The starting design was a 119-residue nanobody, modelled against prephenate dehydrogenase from Alteromonadaceae (possibly a single domain of the enzyme).

Target: MLNILENIRQNLALAYEKAQECDQILDQLQQNGQGKFSAIFTDGFVTQATRFKPYVEEIAQDFYPYTQLSEAQQQQIEPQVLAAIVVKLEKVFSTQAKFQQSVSEAE

Starting nanobody: QVQLVESGGGLVQAGGSLRLSCAASGIGDNLEFMGWYRQAPGKERELVAGIYWRLGIPYYADSVKGRFTISRDNAKNTVYLQMNSLKPEDTAVYYCAAIDPDNLESLYWGQGTQVTVSS

Modelled complex:
């Protein structure tokens, strides 16, 4: 049975990888003078950034304290805490996928 | 507006089985978690099993692993708890709970269903 904490860890690693890919494309678009950049997310994050990596870092900071708990303490994590982290991950993945699709169609 | 409707509780002898169900209405496709808590007499309410809805990942408390199985019908916003090899210490009121991603600070609760396991 897959542990929810291990699943979150794996998805954070994937989100970092995709953030690097998306941010390289955003860097290239900005170098080419294409458009004006604004915050990627207007809601749901404390971070305000024109790149994906800072948002993934916010999620990692939210998650890190729970990785430091003993296994007995991890059993006591309220589902609302983990659900909040999962919601942020899902927002990042959805937006990364839409961005990569829109770039692919424009090329 | 959100309602959780539980069913399936009852009296059963030790070693027996019960299947609980809980259907959520008024929450639409906005589920993040559904699961079961229980509260035995003189004890605090504890999380027993649940599903992180969008990931489809189940959780089980150590005390029920291998005996209880949680499952869902995604289209009906319904969760089921198959409870096998029941023990007297499983006697409790079982409460369905759900999390709406638009209100992550609180759980929605059902009314509870009694499970009694006789020795």
């Amino acid at each position: 049975m897959l542990n929810i904490l291990e699943n979150i860890r794996q998805n954070l690693a994937l989100a970092y990888e995709k953030a690097q890919e998306c941010d390289q494309i955003l860097d290239q678009l900005q170098q080419n003078g294409q458009g004006k950049f604004s915050a990627i997310f207007t809601d749901g994050f404390v971070t305000q950034a024109t790149r994906f990596k800072p948002y993934v870092e916010e999620i990692a900071q939210d998650f890190y304290p729970y990785t430091q708990l003993s296994e007995a303490q991890q059993q006591q994590i309220e589902p609302q805490v983990l659900a909040a982290i999962v919601v942020k991950l899902e927002k990042v993945f959805s937006t990364q996928a839409k961005f990569q699709q829109s770039v692919s169609e424009a090329e | 507006q959100v309602q959780l409707v539980e069913s399936g509780g009852g009296l059963v002898q030790a070693g027996g089985s019960l299947r609980l169900s809980c259907a959520a209405s008024g929450i639409g496709d906005n589920l993040e978690f559904m699961g079961w808590y229980r509260q035995a007499p003189g004890k605090e309410r504890e999380l027993v099993a649940g599903i992180y809805w969008r990931l489809g990942i189940p959780y089980y408390a150590d005390s029920v692993k291998g005996r209880f199985t949680i499952s869902r019908d995604n289209a009906k916003n319904t969760v089921y708890l198959q409870m096998n090899s029941l023990k007297p210490e499983d006697t409790a009121v079982y409460y369905c709970a759900a999390i709406d991603p638009d209100n992550l600070e609180s759980l929605y609760w059902g009314q509870g269903t009694q499970v009694t396991v006789s020795s």

Residues are numbered sequentially along each chain, without an antibody numbering scheme. The nanobody sat on a largely helical surface. Its Phe33, Leu47, Tyr52 and Ile99 gathered around target Pro79, while Leu104 covered target Ala83, Ala84 and Val87. Binder Arg54 formed a salt bridge with target Glu90, which also lay near the like charge of binder Glu32. All structures and binding effects described here were computed, and none was measured.

Each round was made from, and compared with, the best design so far, called the template.

## Round 1: positions 101 and 105

With tyrosine in place of Pro101 and lysine in place of Glu105, both in CDR3, predicted affinity increased greatly. Proline had only grazed target Val87, whereas the tyrosine ring lay against both Val87 and Lys91. Position 105 stayed marginal to target Gln80. The broader contact at 101 is a plausible explanation, although neither mutation was tested alone. Both entered the template.

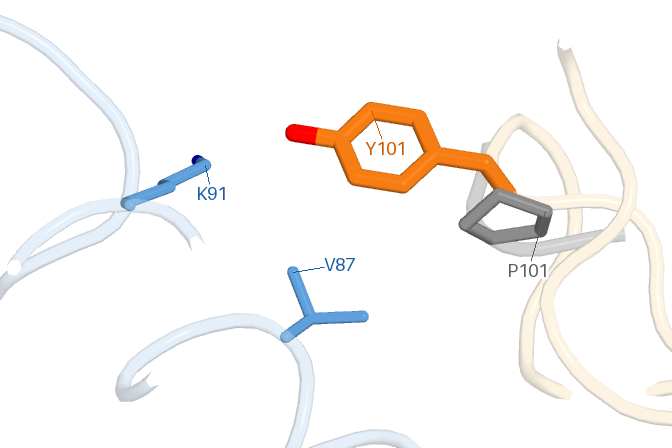
Tyrosine in place of Pro101 near target Val87 and Lys91, with the old side chain gray, the new one orange and target residues blue. These views use one predicted model apiece and draw its polar contacts as dashes; a bond that most other predictions lack is treated as absent in the text.

## Round 2: position 33

Methionine in place of Phe33, in CDR1, made the modelled interaction much weaker. The phenyl ring had rested on target Pro79, and the variant could not be placed reliably. A flexible chain may be a poor substitute for a flat face against proline.

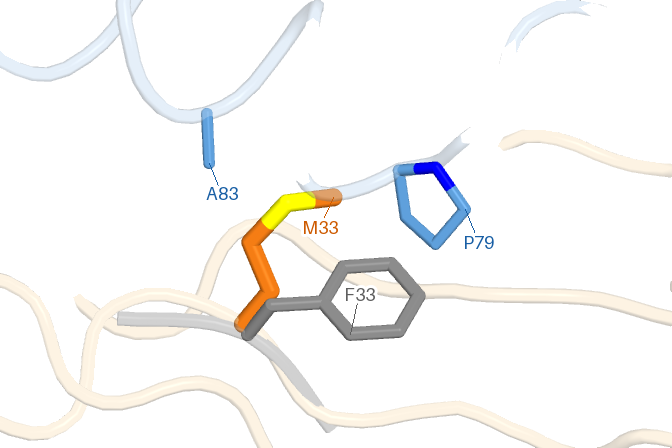
Methionine in place of Phe33, overlaid on the template's pose, near target Pro79 and Ala83.

## Round 3: position 54

Isoleucine in place of Arg54, in CDR2, sharply decreased predicted affinity. Arginine had lain against target Glu90, and no dependable binding pose emerged without it. A branched hydrocarbon offers a carboxylate neither countercharge nor hydrogen bonds, which may explain the loss.

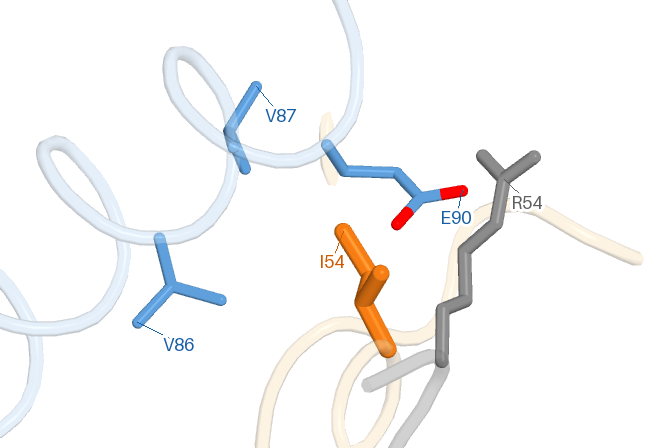
Isoleucine in place of Arg54, with target Val86, Val87 and Glu90.

## Round 4: position 33

Serine in place of Phe33 also left the modelled interaction far weaker, and the pose was again uncertain. Small and polar, serine presumably could not cover target Pro79 as the ring had.

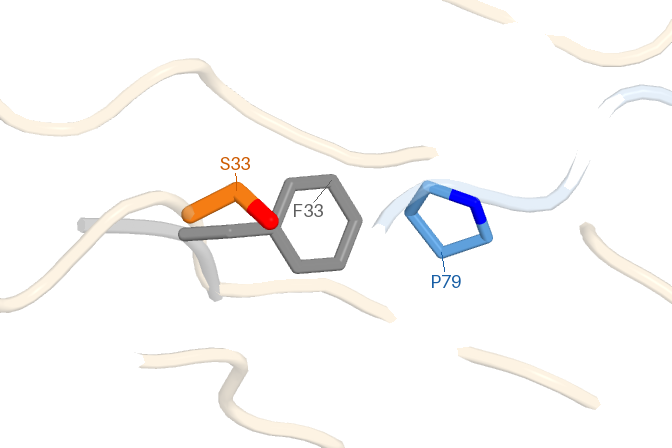
Serine in place of Phe33, overlaid on the template's pose, beside target Pro79.

## Round 5: position 101

Predicted affinity decreased with phenylalanine in place of Tyr101. The ring still met target Val87 but no longer reached Lys91, and a hydrogen bond gained by binder Tyr59 to the backbone of target Gln75 did not compensate. Since only a hydroxyl was removed, tyrosine's polar tip appeared useful here.

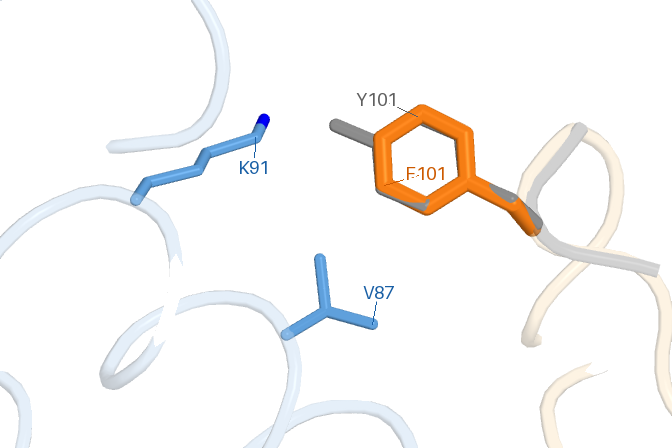
Phenylalanine in place of Tyr101, with target Val87 and Lys91.

## Round 6: position 54

Glutamine in place of Arg54 weakened the modelled interaction, though less than isoleucine had. It kept contact with target Glu90, while binder Asp62 lost its hydrogen bond to target Gln75. Beside the acid, a neutral polar side chain seemed only a partial replacement for a positive one.

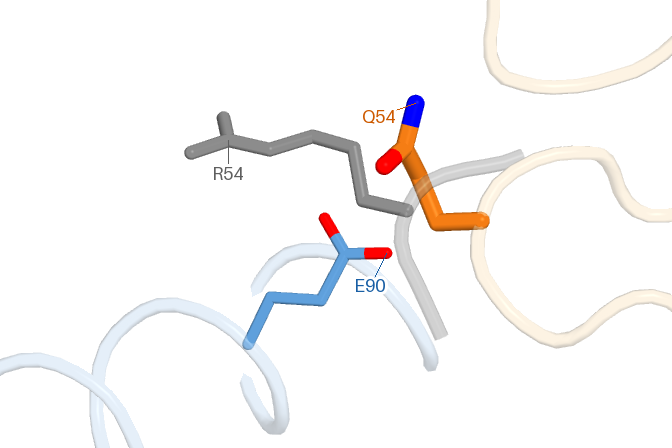
Glutamine in place of Arg54, beside target Glu90.

## Round 7: position 33

Tryptophan in place of Phe33 increased predicted affinity. The larger ring stayed on target Pro79, and binder Tyr52 gained a hydrogen bond to that proline's backbone. Binder Tyr37 and Leu47 left Pro79, and Leu55 left target Val86. Together with the methionine and serine results, this suggested a preference for a broad aromatic face over the proline. Trp33 joined the template.

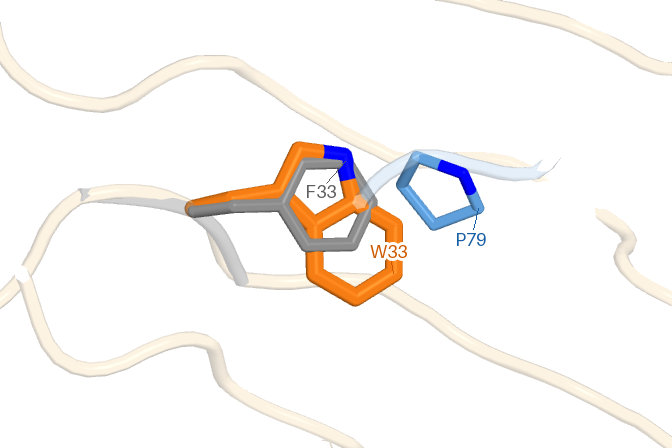
Tryptophan in place of Phe33, against target Pro79.

## Round 8: positions 101 and 107

Arginine in place of both Tyr101 and Leu107, in CDR3, produced a much weaker modelled interaction. Arg101 gave up tyrosine's contact with target Val87 for a salt bridge to Glu90. Arg107 remained on target Gln80 and paired with Glu78, which lost its hydrogen bond to binder Tyr37. Exposed salt bridges compete with water and may not have repaid these losses, though the two mutations' effects could not be separated.

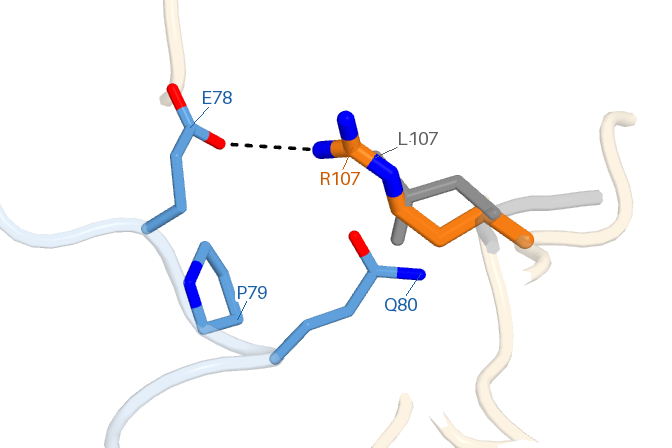
Arginine in place of Leu107, with target Glu78, Pro79 and Gln80.

## Round 9: position 32

With histidine in place of Glu32, in CDR1, the modelled interaction grew stronger. Glutamate had touched target Val87 while holding a negative charge near Glu90. Histidine lay across target Ala83, Val86 and Val87, hydrogen bonding to the Ala83 backbone and to Glu90. Binder Tyr101 also gained a hydrogen bond to that acid. Relief of repulsion and a closer fit probably both contributed, and His32 was carried forward.

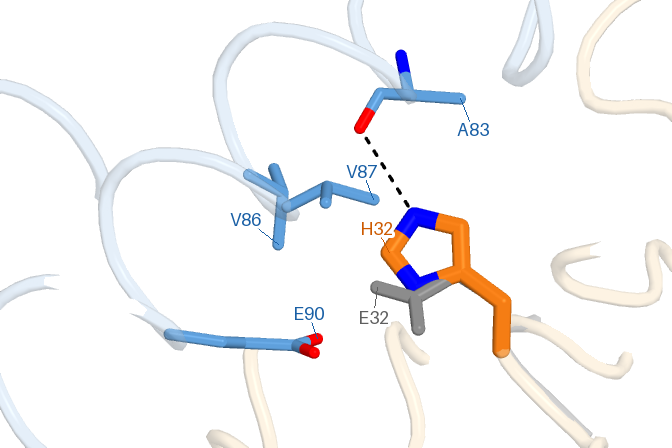
Histidine in place of Glu32, with target Ala83, Val86, Val87 and Glu90.

## Round 10: position 55

Predicted affinity fell steeply with tryptophan in place of Leu55, in CDR2. Leucine had rested on target Glu90 and Phe93; tryptophan instead met Ile4, Asn7, Ile8, Asn11, Val86 and Leu89. Despite this wider reach, binder His32 lost its hold on target Val87 and Glu90, and binder Tyr52 left target Ala83. The bulky ring may have displaced its neighbours.

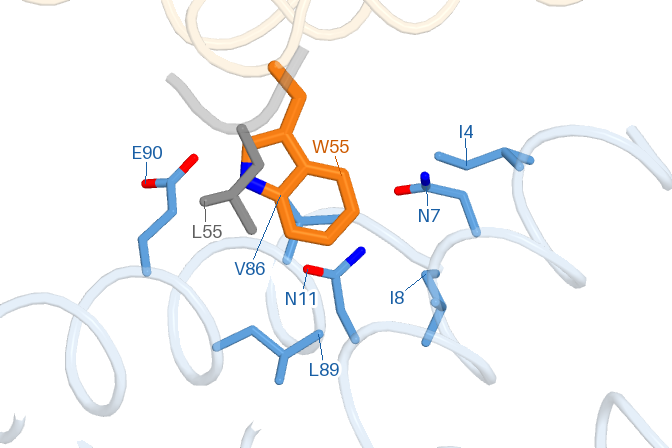
Tryptophan in place of Leu55, among target Ile4, Asn7, Ile8, Asn11, Val86, Leu89 and Glu90.

## Round 11: position 55

Phenylalanine in place of Leu55 likewise caused a large decrease in predicted affinity. It kept leucine's partners and added target Val86 and Leu89. However, His32 again lost its hydrogen bond to target Glu90, Tyr52 left target Ala83, and binder Ile57 left target Ile4. Both aromatics thus seemed to gain contacts at the expense of the surrounding interface.

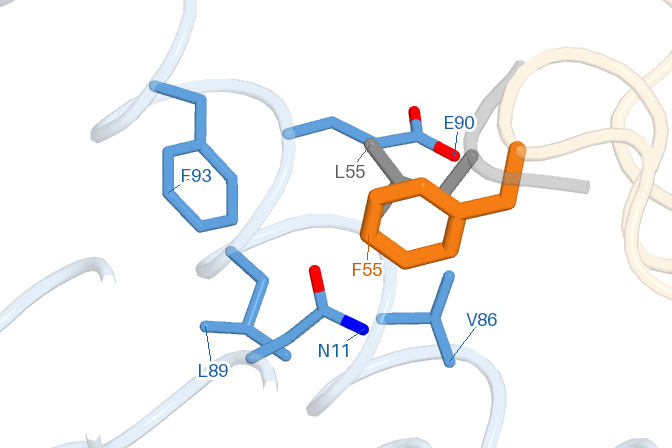
Phenylalanine in place of Leu55, with target Asn11, Val86, Leu89, Glu90 and Phe93.

## Round 12: position 57

Leucine in place of Ile57, in CDR2, left predicted affinity essentially unchanged. Isoleucine had sat against target Ile4 and Asn7, while leucine only brushed these, Ile8 and Asn11. The exact aliphatic shape apparently mattered little, and the template kept isoleucine.

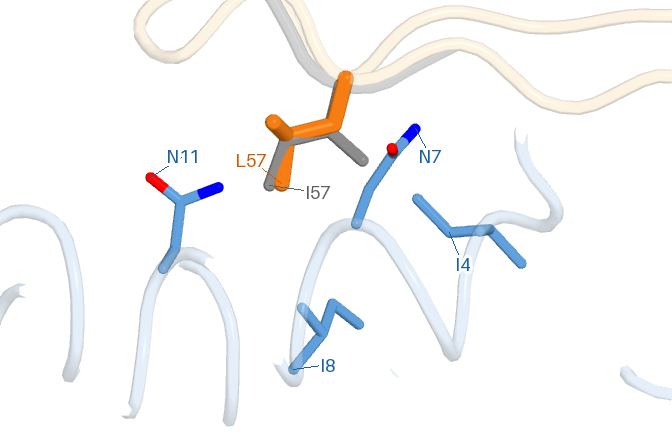
Leucine in place of Ile57, near target Ile4, Asn7, Ile8 and Asn11.

## Round 13: positions 57 and 99

Arginine in place of Ile57, combined with valine in place of Ile99 in CDR3, greatly weakened the modelled interaction. Arg57 traded packing on target Ile4 and Asn7 for hydrogen bonds to Asn7 and Gln10. The shorter Val99 lost target Pro79 and scarcely reached Gln80. The His32 hydrogen bond to target Glu90 also disappeared. Lost nonpolar packing at either position could have been responsible.

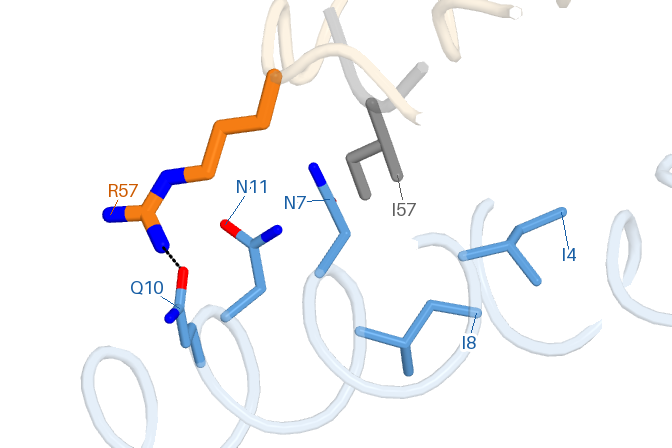
Arginine in place of Ile57, with target Ile4, Asn7, Ile8, Gln10 and Asn11.

## Round 14: positions 54 and 107

Serine in place of Arg54 and arginine in place of Leu107 together lowered predicted affinity substantially. Serine still touched target Glu90 but offered no countercharge. Arg107 again stayed on target Gln80 and bridged to Glu78, while binder Tyr52 lost target Ala83. The result agreed with earlier replacements of Arg54, although Arg107 may have contributed.

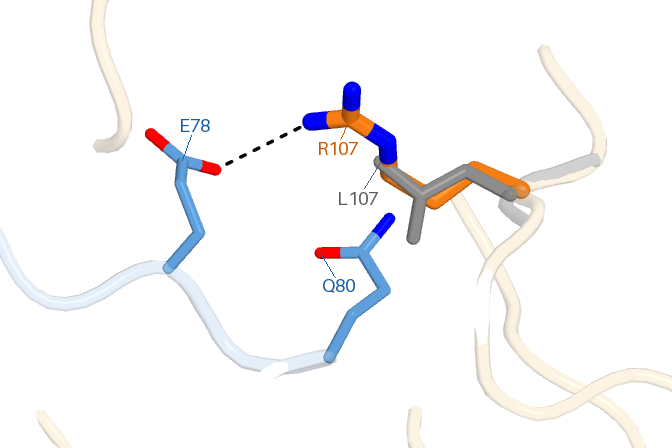
Arginine in place of Leu107, with target Glu78 and Gln80.

## Round 15: positions 52 and 55

The modelled interaction became far weaker with glycine in place of Tyr52 and tryptophan in place of Leu55, both in CDR2. No reliable pose was found. Tyr52 had spanned target Ile4, Pro79, Leu82, Ala83 and Val86, which glycine could not plausibly cover. Trp55 had already proved unfavorable alone, so glycine's share remained unknown.

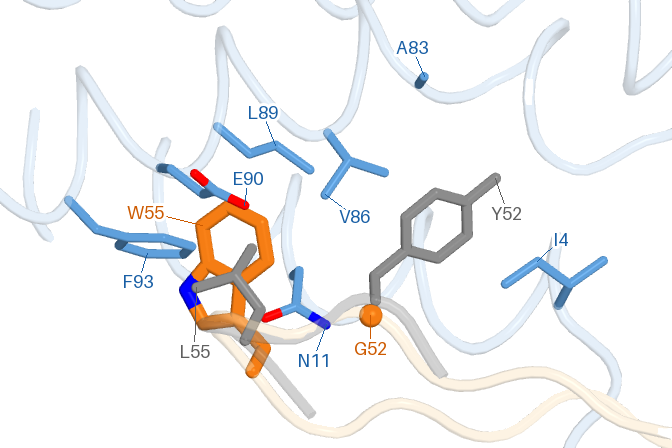
Glycine in place of Tyr52 and tryptophan in place of Leu55, overlaid on the template's pose, with target Ile4, Asn11, Ala83, Val86, Leu89, Glu90 and Phe93.

## Round 16: positions 52 and 104

Leucine in place of Tyr52, with threonine in place of Leu104 in CDR3, brought a large drop in predicted affinity. The pose was again unresolved. Leucine lacked the hydroxyl for hydrogen bonding to the target Pro79 backbone, and threonine offered less nonpolar surface to target Ala83, Ala84 and Val87. Either change might account for the drop.

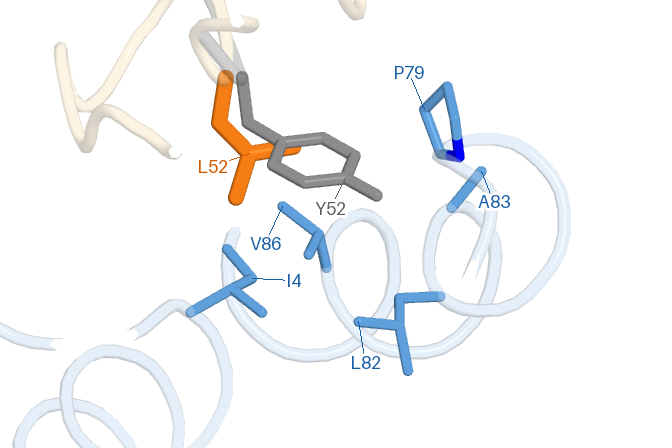
Leucine in place of Tyr52, overlaid on the template's pose, with target Ile4, Pro79, Leu82, Ala83 and Val86.

## Round 17: position 58

Lysine in place of Pro58, in CDR2, made no appreciable difference to predicted affinity. Both residues only skimmed target Ile4 and Asn7, suggesting a peripheral position, and binder Asp62 lost contact with target Gln75 without evident cost. Proline was retained.

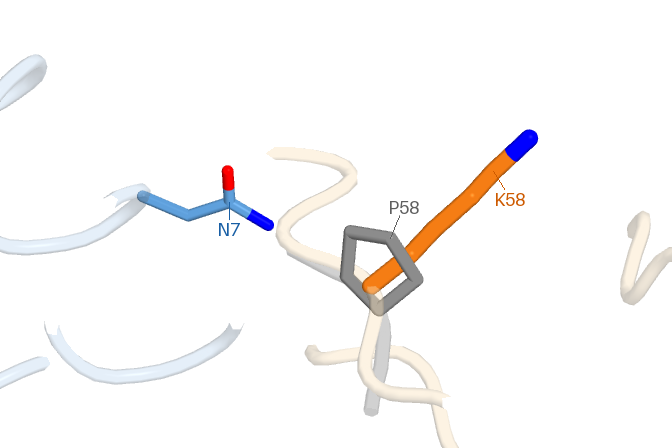
Lysine in place of Pro58, near target Asn7.

## The resulting design

The best design was the template from round 9, carrying His32, Trp33, Tyr101 and Lys105. Its predicted affinity was far higher than at the start, and its interface was modelled with confidence.

Final nanobody: QVQLVESGGGLVQAGGSLRLSCAASGIGDNLHWMGWYRQAPGKERELVAGIYWRLGIPYYADSVKGRFTISRDNAKNTVYLQMNSLKPEDTAVYYCAAIDYDNLKSLYWGQGTQVTVSS

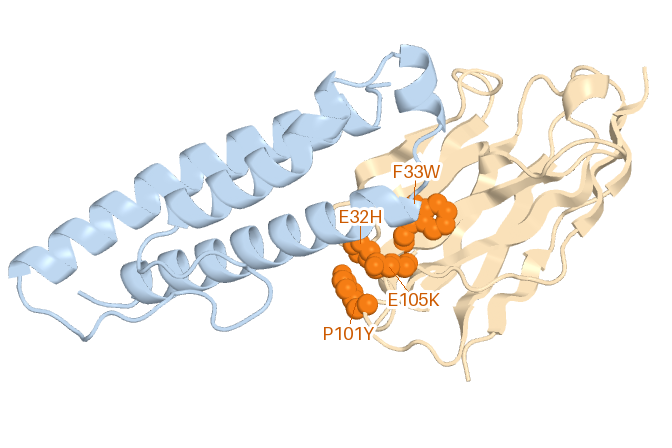
The final complex, with the target pale blue, the binder pale orange and side chains that differ from the start shown as orange spheres.

Against this target, the predictions favored covering the stretch from Pro79 to Val87 with rings and aliphatic side chains. Binder position 33 needed an aromatic residue over target Pro79, with tryptophan the best tried. Tyr52, Ile99 and Leu104 completed this packing, although they were changed only in paired mutations. Around target Glu90, the predictions favored hydrogen bond donors and positive charge: histidine at binder position 32, arginine at 54 and tyrosine at 101. Position 55 did best with leucine, while 57 tolerated leucine and 58 tolerated lysine.

The predictions argued against an acid facing target Glu90, a nonaromatic residue at binder position 33, an aromatic one at 55, and loss of the positive charge at 54. Additional contacts or salt bridges did not raise predicted affinity in variants that gave up central packing or the His32 hydrogen bond to target Glu90.